The target is a DivIVA domain-containing protein from Agrococcus.

Target sequence: MLTADDVISARFATTRFGPGYDMDAVDDFLDRVARTLRAYAEHDGDGIELLAADIPAQRFSVTTFREGYAQLEVDDFLDRAETALRALEAAALRGPAGA

Starting antibody Fv, numbered sequentially along each chain: VH: QVQLVQSGAEVKKPGASVKVSCKAFGYTLNSGLMHWVRQAPGQGLEWVGWIFLGGDFTNYAQKFQGRVTMTRDTSISTAYMELSRLRSDDTAVYYCARTNLLDKNREIWGQGTMVTVSS VL: DIQMTQSPSSVSASVGDRVTIACRASESIDDQLNWYQQRPGKAPQLLIYAASNLVSGVPSRFSGSGSGTDFTLTINSLQPEDFATYYCQQWLGFTLTFGGGTKLEIK

Backbone model:
């Protein structure tokens, strides 16, 4: 399962001559994903900033004539993040660990 | 301590809209779910929907799709439920309830808001 | 939508009795079942979450059991404050449905 450390360590190819996602916007969103994954790991419900459903709803501006992240690589990574968050949400509905 | 205080009773005519507020005291409305649940006089509990307080994502019961809008204003620690195209069978007490996704011992309910719809 | 059927709709009992209330889901909800108590004129209160876990401060005379489709709330040695209406509620997939309620009345 994807972890907060996996998100922090994620690297994406960049683009110069085709459209890419705005790198600051992607980095900011992935910081929220990482903090949310960490909140689950630490059992800190107050630290949950995102639901899995927020991921397909997220839109990034597309760069023109400046460096951006390769869209396919970001999209594939976010699919993994959505899957991880859906699994954590399902586990939260089942009640406390070790109960 | 922590509490949810709801707006006062409303009397509406069929076809109107109502917007009920739910203000939090002693608690930050920046995570968890705010549920809205209603109860018609002498009847059981009915879930209307929830809004995720960490963002603005919502989930409404199928019965209310297209008629209900749930919002929040974190600057004043207040959640809202707006129900449009009211009819007499919308007469009920409307409750807000905040849950923590990971700690069920921290569920908090508002006092309820009576909404009466009569011609 | 998952339908929740409670039985009985009402029950009369005396202080000291043991009461069992049933809840059935129209499809498996694993253990994603809560129990609520509502006293007249008051907001509901969560008693039990995830089928069998008592909320902090709930008396030990309350217990929950079940998994899948069939669930039970048991109140041992009823007290005067236990006369209220009880609701089950499923939470599968973040979509909620309440049962019709069971009114517990003093005999």

All structures here are modelled, so read every binding effect as a prediction rather than a measurement.

## Trial 1: three heavy loops

The heavy p.Ser31Tyr/p.Phe52His/p.Leu102Asp variant is predicted to bind far less tightly than the starting design, which remains the current lead. In the lead, heavy Ser31 rests against target Asp46, heavy Phe52 covers the target loop from Ile48 to Leu51, and heavy Leu102 nestles among target Tyr40, His43, Gly45 and Ile48. The variant cannot be placed reliably. Making hydrophobic contact residues polar is a plausible cause, but no single change can be blamed.

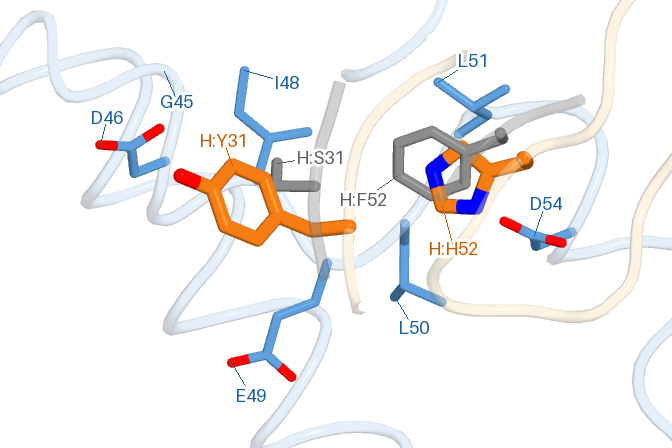
Heavy p.Ser31Tyr/p.Phe52His overlaid on the earlier pose near target Asp46 and Ile48 to Leu51, with old side chains gray, new ones orange and target residues blue. Dashes in these pictures mark polar contacts in a single prediction; the text follows the consensus of the predictions, so the two can differ.

## Trial 2: light framework

Light p.Tyr49Trp, placed in the current lead, leaves predicted binding about where it was. Tyrosine lies against target Pro96, and the larger indole also reaches Gly95. The extra contact brings no clear benefit, so tyrosine stays.

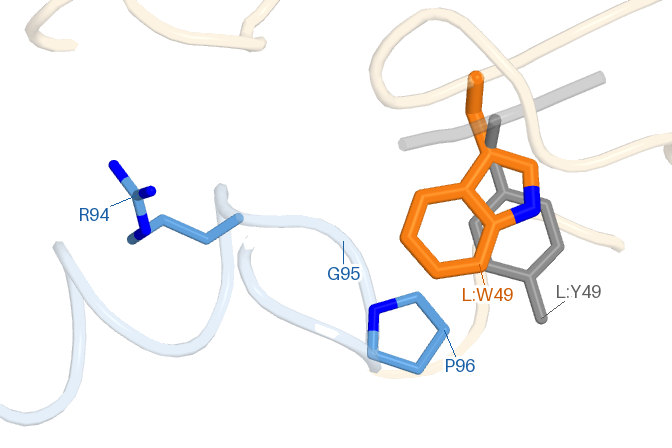
Light p.Tyr49Trp beside target Arg94, Gly95 and Pro96.

## Trial 3: CDR-H1

Flagging heavy p.Ser31Asp: probably far looser than the current lead, according to the model. Serine touches target Asp46, whereas the variant finds no dependable pose. Repulsion between neighbouring carboxylates is a reasonable guess.

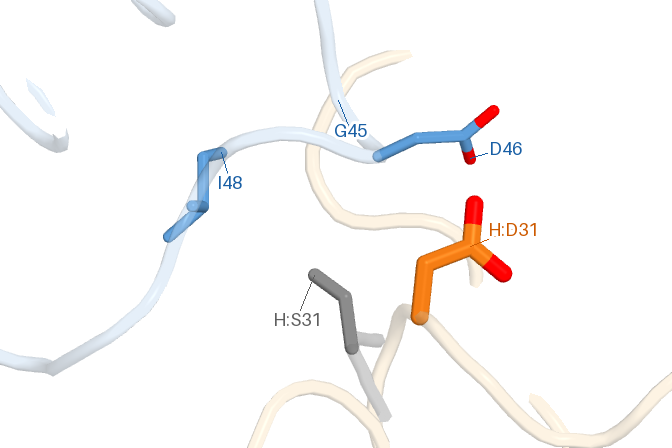
Heavy p.Ser31Asp with target Gly45, Asp46 and Ile48.

## Trial 4: across the heavy CDRs

Under heavy p.Ser31Phe/p.Phe57Lys/p.Leu102Asp, interaction with the target is expected to be disfavoured relative to the current lead. The changes put bulk beside target Asp46, remove a ring from target Ala53, and bring charge to the patch around target Tyr40 and Ile48. The resulting pose is uncertain, and their effects cannot be separated.

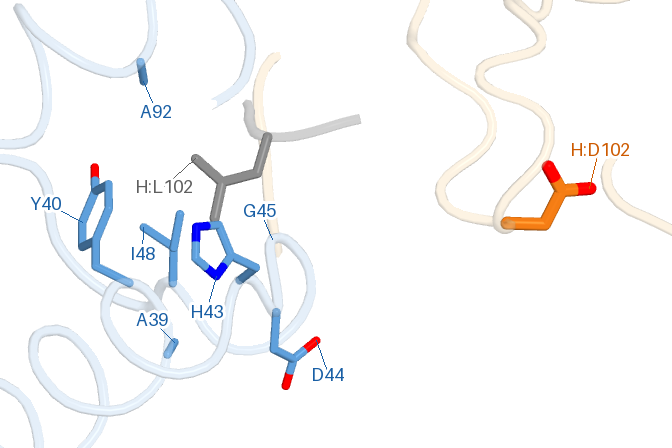
Heavy p.Leu102Asp overlaid on the earlier pose, near target Tyr40, His43 and Ile48.

## Trial 5: both chains

The variant with heavy p.Gly54Ser/p.Leu101Asp and light p.Gln32Leu is computed to bind much less tightly than the current lead. Beforehand, heavy Gly54 grazes target Arg32 and Glu49, heavy Leu101 meets target Ile48, and light Gln32 in CDR-L1 meets target Leu93. Afterwards there is no trustworthy pose. Losing the hydrophobic match to Ile48 may matter, though that change is not isolated.

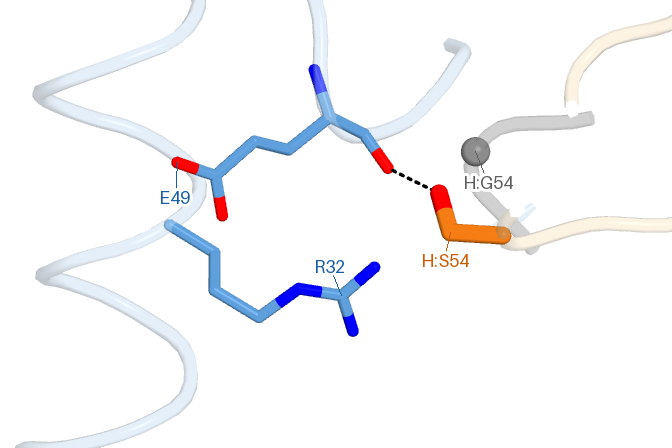
Heavy p.Gly54Ser near target Arg32 and Glu49.

## Trial 6: CDR-H2

Heavy p.Phe52Met, placed in the current lead, shifts predicted binding unfavourably. Phenylalanine lies along target Ile48 to Leu51, while the methionine variant has no settled placement. Both side chains are hydrophobic, which suggests that the flat, rigid shape of the ring also counts.

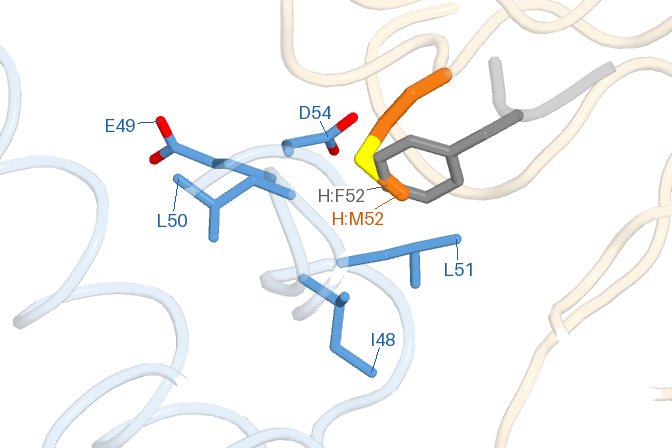
Heavy p.Phe52Met with target Ile48 to Leu51 and Asp54.

## Trial 7: CDR-H1, H3 and L3

Flagging heavy p.Ser31Asp/p.Leu102Trp with light p.Gly93Asp: predicted to be far looser than the current lead. Light Gly93 only brushes target Leu93 in the lead, and the variant's contacts cannot be read with confidence. Heavy p.Ser31Asp is already very damaging alone, so this says little about whether tryptophan fits against target Tyr40 and Ile48.

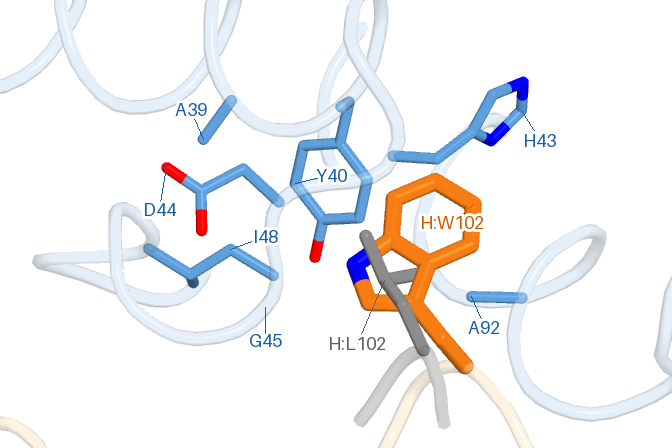
Heavy p.Leu102Trp with target Tyr40, His43, Gly45 and Ile48.

## Trial 8: CDR-H3

Under heavy p.Asn100Asp, interaction with the target is predicted to be favoured, and this variant becomes the current lead. Asparagine contacts target Gly45 and hydrogen-bonds to target Asp46. Aspartate gives up those contacts and sets a like charge near Asp46, normally a penalty. The contacts do not explain the gain.

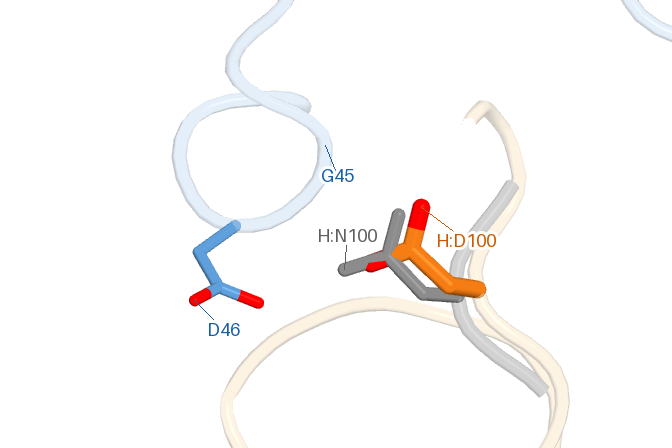
Heavy p.Asn100Asp beside target Gly45 and Asp46.

## Trial 9: CDR-L3

The light p.Leu92Asp variant is modelled as binding more tightly than the current lead, and the change is carried forward. Leucine has no consistent target contact, and aspartate only skims target Leu93. Meanwhile, light Asp30 loses its salt bridge to target Arg94, and light Gln32 and Trp91 ease away from target Leu93. A polar residue may suit a position with so little to pack against, but the contacts offer no clear reason.

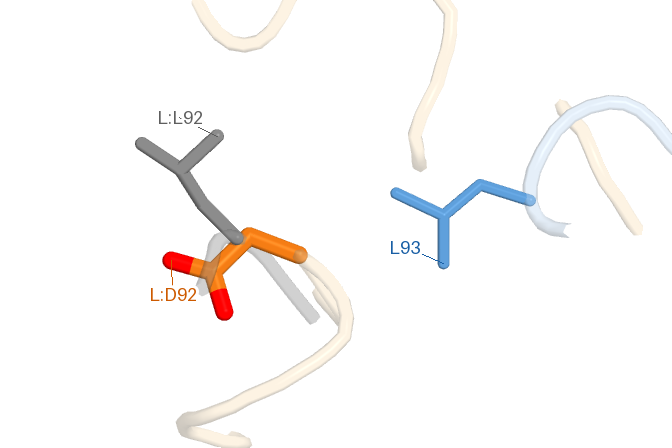
Light p.Leu92Asp near target Leu93.

## Trial 10: a CDR-H3 arginine

Heavy p.Arg106Thr, placed in the current lead, shifts predicted binding sharply for the worse. Arginine forms a salt bridge with target Asp46, and without it no reliable pose emerges. Short, neutral threonine cannot replace that bridge, and it may leave the nearby negative charge of heavy Asp100 less well balanced.

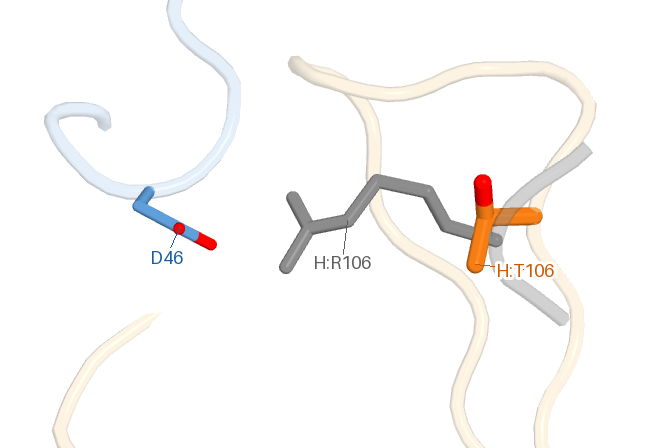
Heavy p.Arg106Thr overlaid on the earlier pose, with target Asp46.

## Trial 11: imidazole in CDR-H2

Flagging heavy p.Phe52His, now on its own: expected to be much looser than the current lead. The phenyl ring's fit along target Ile48 to Leu51 gives way to an uncertain pose. Histidine is flat but smaller and more polar, so a ring alone is apparently not enough.

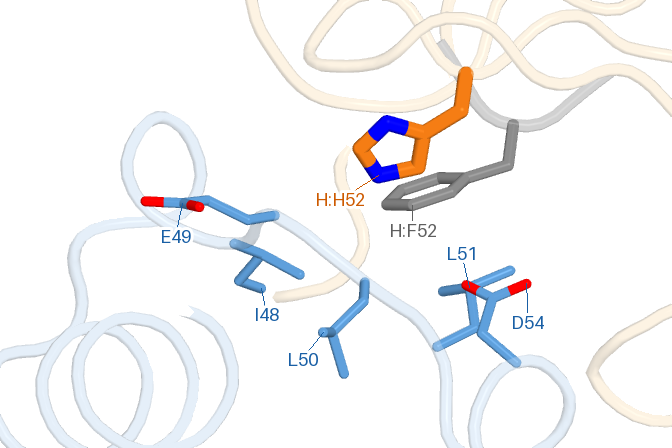
Heavy p.Phe52His with target Ile48, Glu49, Leu50 and Leu51.

## Trial 12: glutamate in CDR-H3

Under heavy p.Leu102Glu, the computed interaction is strongly disfavoured compared with the current lead. There, leucine sits among target Tyr40, His43, Asp44, Gly45 and Ile48. Glutamate makes no lasting contact, and the antibody adopts a different pose. A partly hydrophobic site bordered by an acid is probably a costly place to bury a carboxylate.

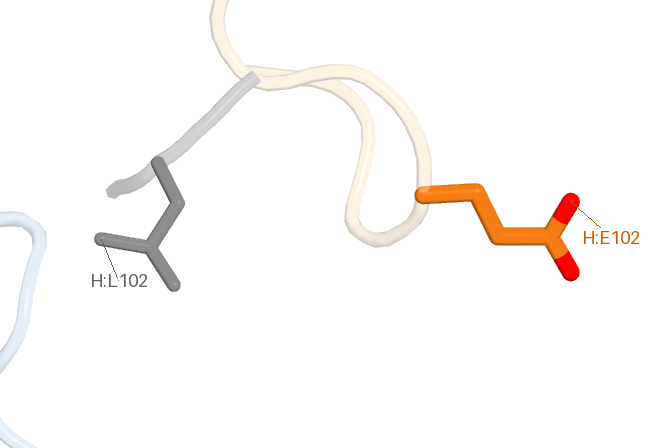
Heavy p.Leu102Glu, with the old binder laid onto the new pose and no target residue close enough to draw.

## Trial 13: both CDR3 loops

The variant with heavy p.Asp100Asn/p.Lys104Pro and light p.Trp91Leu is predicted to bind far less tightly than the current lead. The restored heavy Asn100 only grazes target Gly45 and Asp46. Heavy Pro104 loses the lysine's hydrogen bond to the backbone of target Ala92, and light Leu91 loses the tryptophan's faint contact with target Leu93.

Elsewhere, heavy Ser31 trades hydrogen bonds to the target backbone for one to Asp46, heavy Leu102 leaves target Asp44, and light Phe94 gains target Glu89 and Leu93. Undoing trial 8 probably contributes, but its share is unknown.

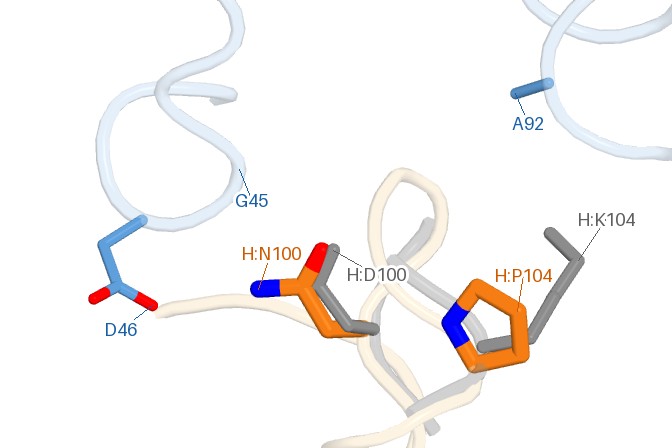
Heavy p.Asp100Asn/p.Lys104Pro with target Gly45, Asp46 and Ala92.

## Trial 14: aspartate in CDR-H3

Heavy p.Leu102Asp, placed alone in the current lead, causes a large unfavourable shift in predicted binding. Leucine fills the site between target Tyr40 and Ile48, while the variant cannot be positioned with confidence. Both acids fare badly here, which points to charge and lost hydrophobic packing more than to side-chain length.

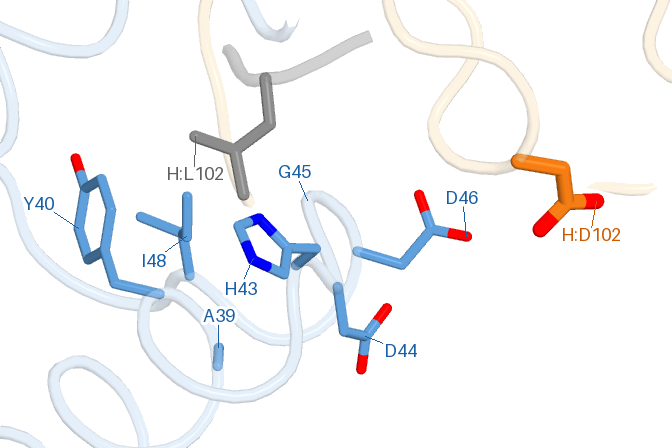
Heavy p.Leu102Asp overlaid on the earlier pose, among target Tyr40, His43, Asp44 and Ile48.

## Trial 15: a hydroxyl in CDR-H2

Flagging heavy p.Phe52Tyr: probably far looser than the current lead, going by the prediction. Adding just a hydroxyl to the ring that covers target Ile48 to Leu51 leaves no convincing pose. The site may lack either room or a hydrogen-bond partner for it. Alongside methionine and histidine, this suggests a need for both the shape and the nonpolar surface of phenylalanine.

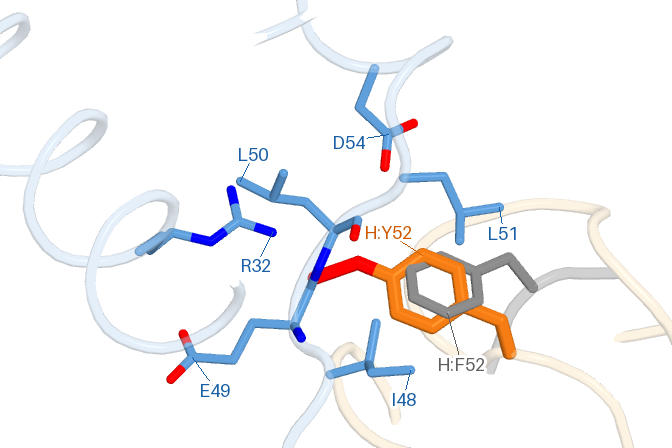
Heavy p.Phe52Tyr with target Arg32, Ile48 to Leu51 and Asp54.

## Trial 16: a ring in CDR-L3

Under light p.Asp92Phe, interaction is expected to be disfavoured relative to the current lead. Phenylalanine does not keep even the aspartate's slight touch on target Leu93. Light Asp30 regains its salt bridge to target Arg94, and light Gln32 and Trp91 settle back onto Leu93. This mirrors trial 9: aspartate outranks both hydrophobic residues, for reasons the contacts do not reveal.

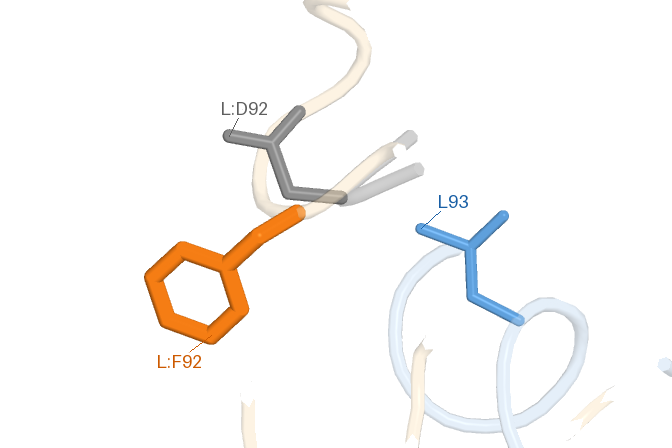
Light p.Asp92Phe near target Leu93.

## Trial 17: CDR-H2 and H3

The heavy p.Gly54Lys/p.Arg98Lys/p.Lys104Pro variant is predicted to bind more tightly than the current lead and takes its place. Heavy Lys54 lies against target Glu49, which glycine hardly reaches, and may benefit from the opposite charge. Heavy Lys98 gives up the arginine's salt bridge to target Asp46. Heavy Pro104 exchanges the hydrogen bond to target Ala92 for contact with target Gly95.

Around them, heavy Phe57 gains target Asp54, heavy Asp103 gains target Pro96, and heavy Ser31 hydrogen-bonds to target Asp46 instead of the Gly45 and Ile48 backbone. The credit belongs to the combination, especially as the same proline appears in the poor variant of trial 13.

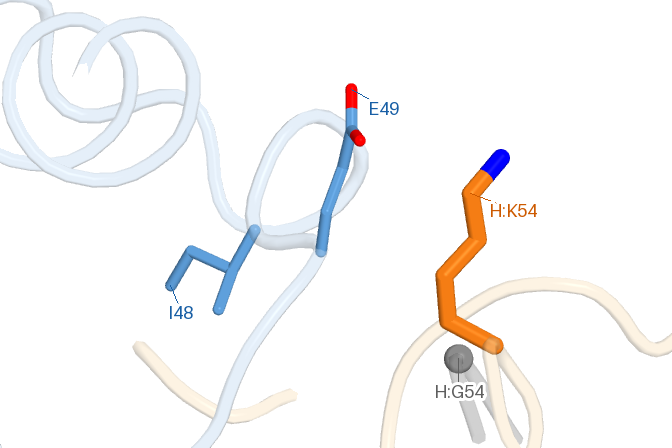
Heavy p.Gly54Lys beside target Ile48 and Glu49.

## Trial 18: lysine in CDR-H2

Heavy p.Phe57Lys, placed in the current lead, leaves modelled binding roughly unchanged. Phenylalanine rests on target Ala53 and Asp54, while lysine leans on target Leu51 instead. One contact may compensate for the other, and phenylalanine is kept.

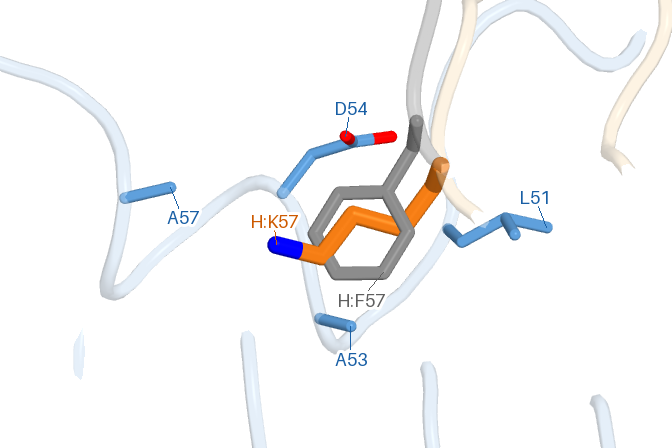
Heavy p.Phe57Lys with target Leu51, Ala53, Asp54 and Ala57.

## The resulting design

The best design overall is the trial 17 variant, predicted to bind far better than the start. It carries heavy p.Gly54Lys/p.Arg98Lys/p.Asn100Asp/p.Lys104Pro and light p.Leu92Asp.

Final sequence: VH: QVQLVQSGAEVKKPGASVKVSCKAFGYTLNSGLMHWVRQAPGQGLEWVGWIFLKGDFTNYAQKFQGRVTMTRDTSISTAYMELSRLRSDDTAVYYCAKTDLLDPNREIWGQGTMVTVSS VL: DIQMTQSPSSVSASVGDRVTIACRASESIDDQLNWYQQRPGKAPQLLIYAASNLVSGVPSRFSGSGSGTDFTLTINSLQPEDFATYYCQQWDGFTLTFGGGTKLEIK

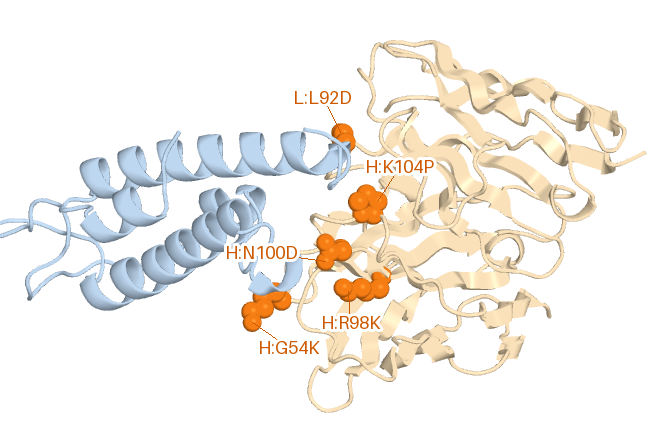
The whole final complex, with the target pale blue, the binder pale orange and side chains that differ from the start as orange spheres.

The predictions favour phenylalanine at heavy 52 against target Glu49 to Leu51, a hydrophobic leucine at heavy 102 between target Tyr40 and Ile48, and arginine at heavy 106 to pair with target Asp46. They also favour keeping small, neutral heavy Ser31 beside that aspartate. Heavy Trp50 and Leu101 add packing, and the light chain meets target Leu93 and Arg94, though the value of these contacts is less clear.

Aspartate is preferred at heavy 100 and light 92 without an evident structural reason, and heavy Lys54, Lys98 and Pro104 are supported only as a set. Light 49 tolerates tryptophan, and heavy 57 tolerates lysine. The models argue against acids at heavy 31 or 102, against even conservative replacements of heavy Phe52, and against giving up the salt bridge from heavy Arg106.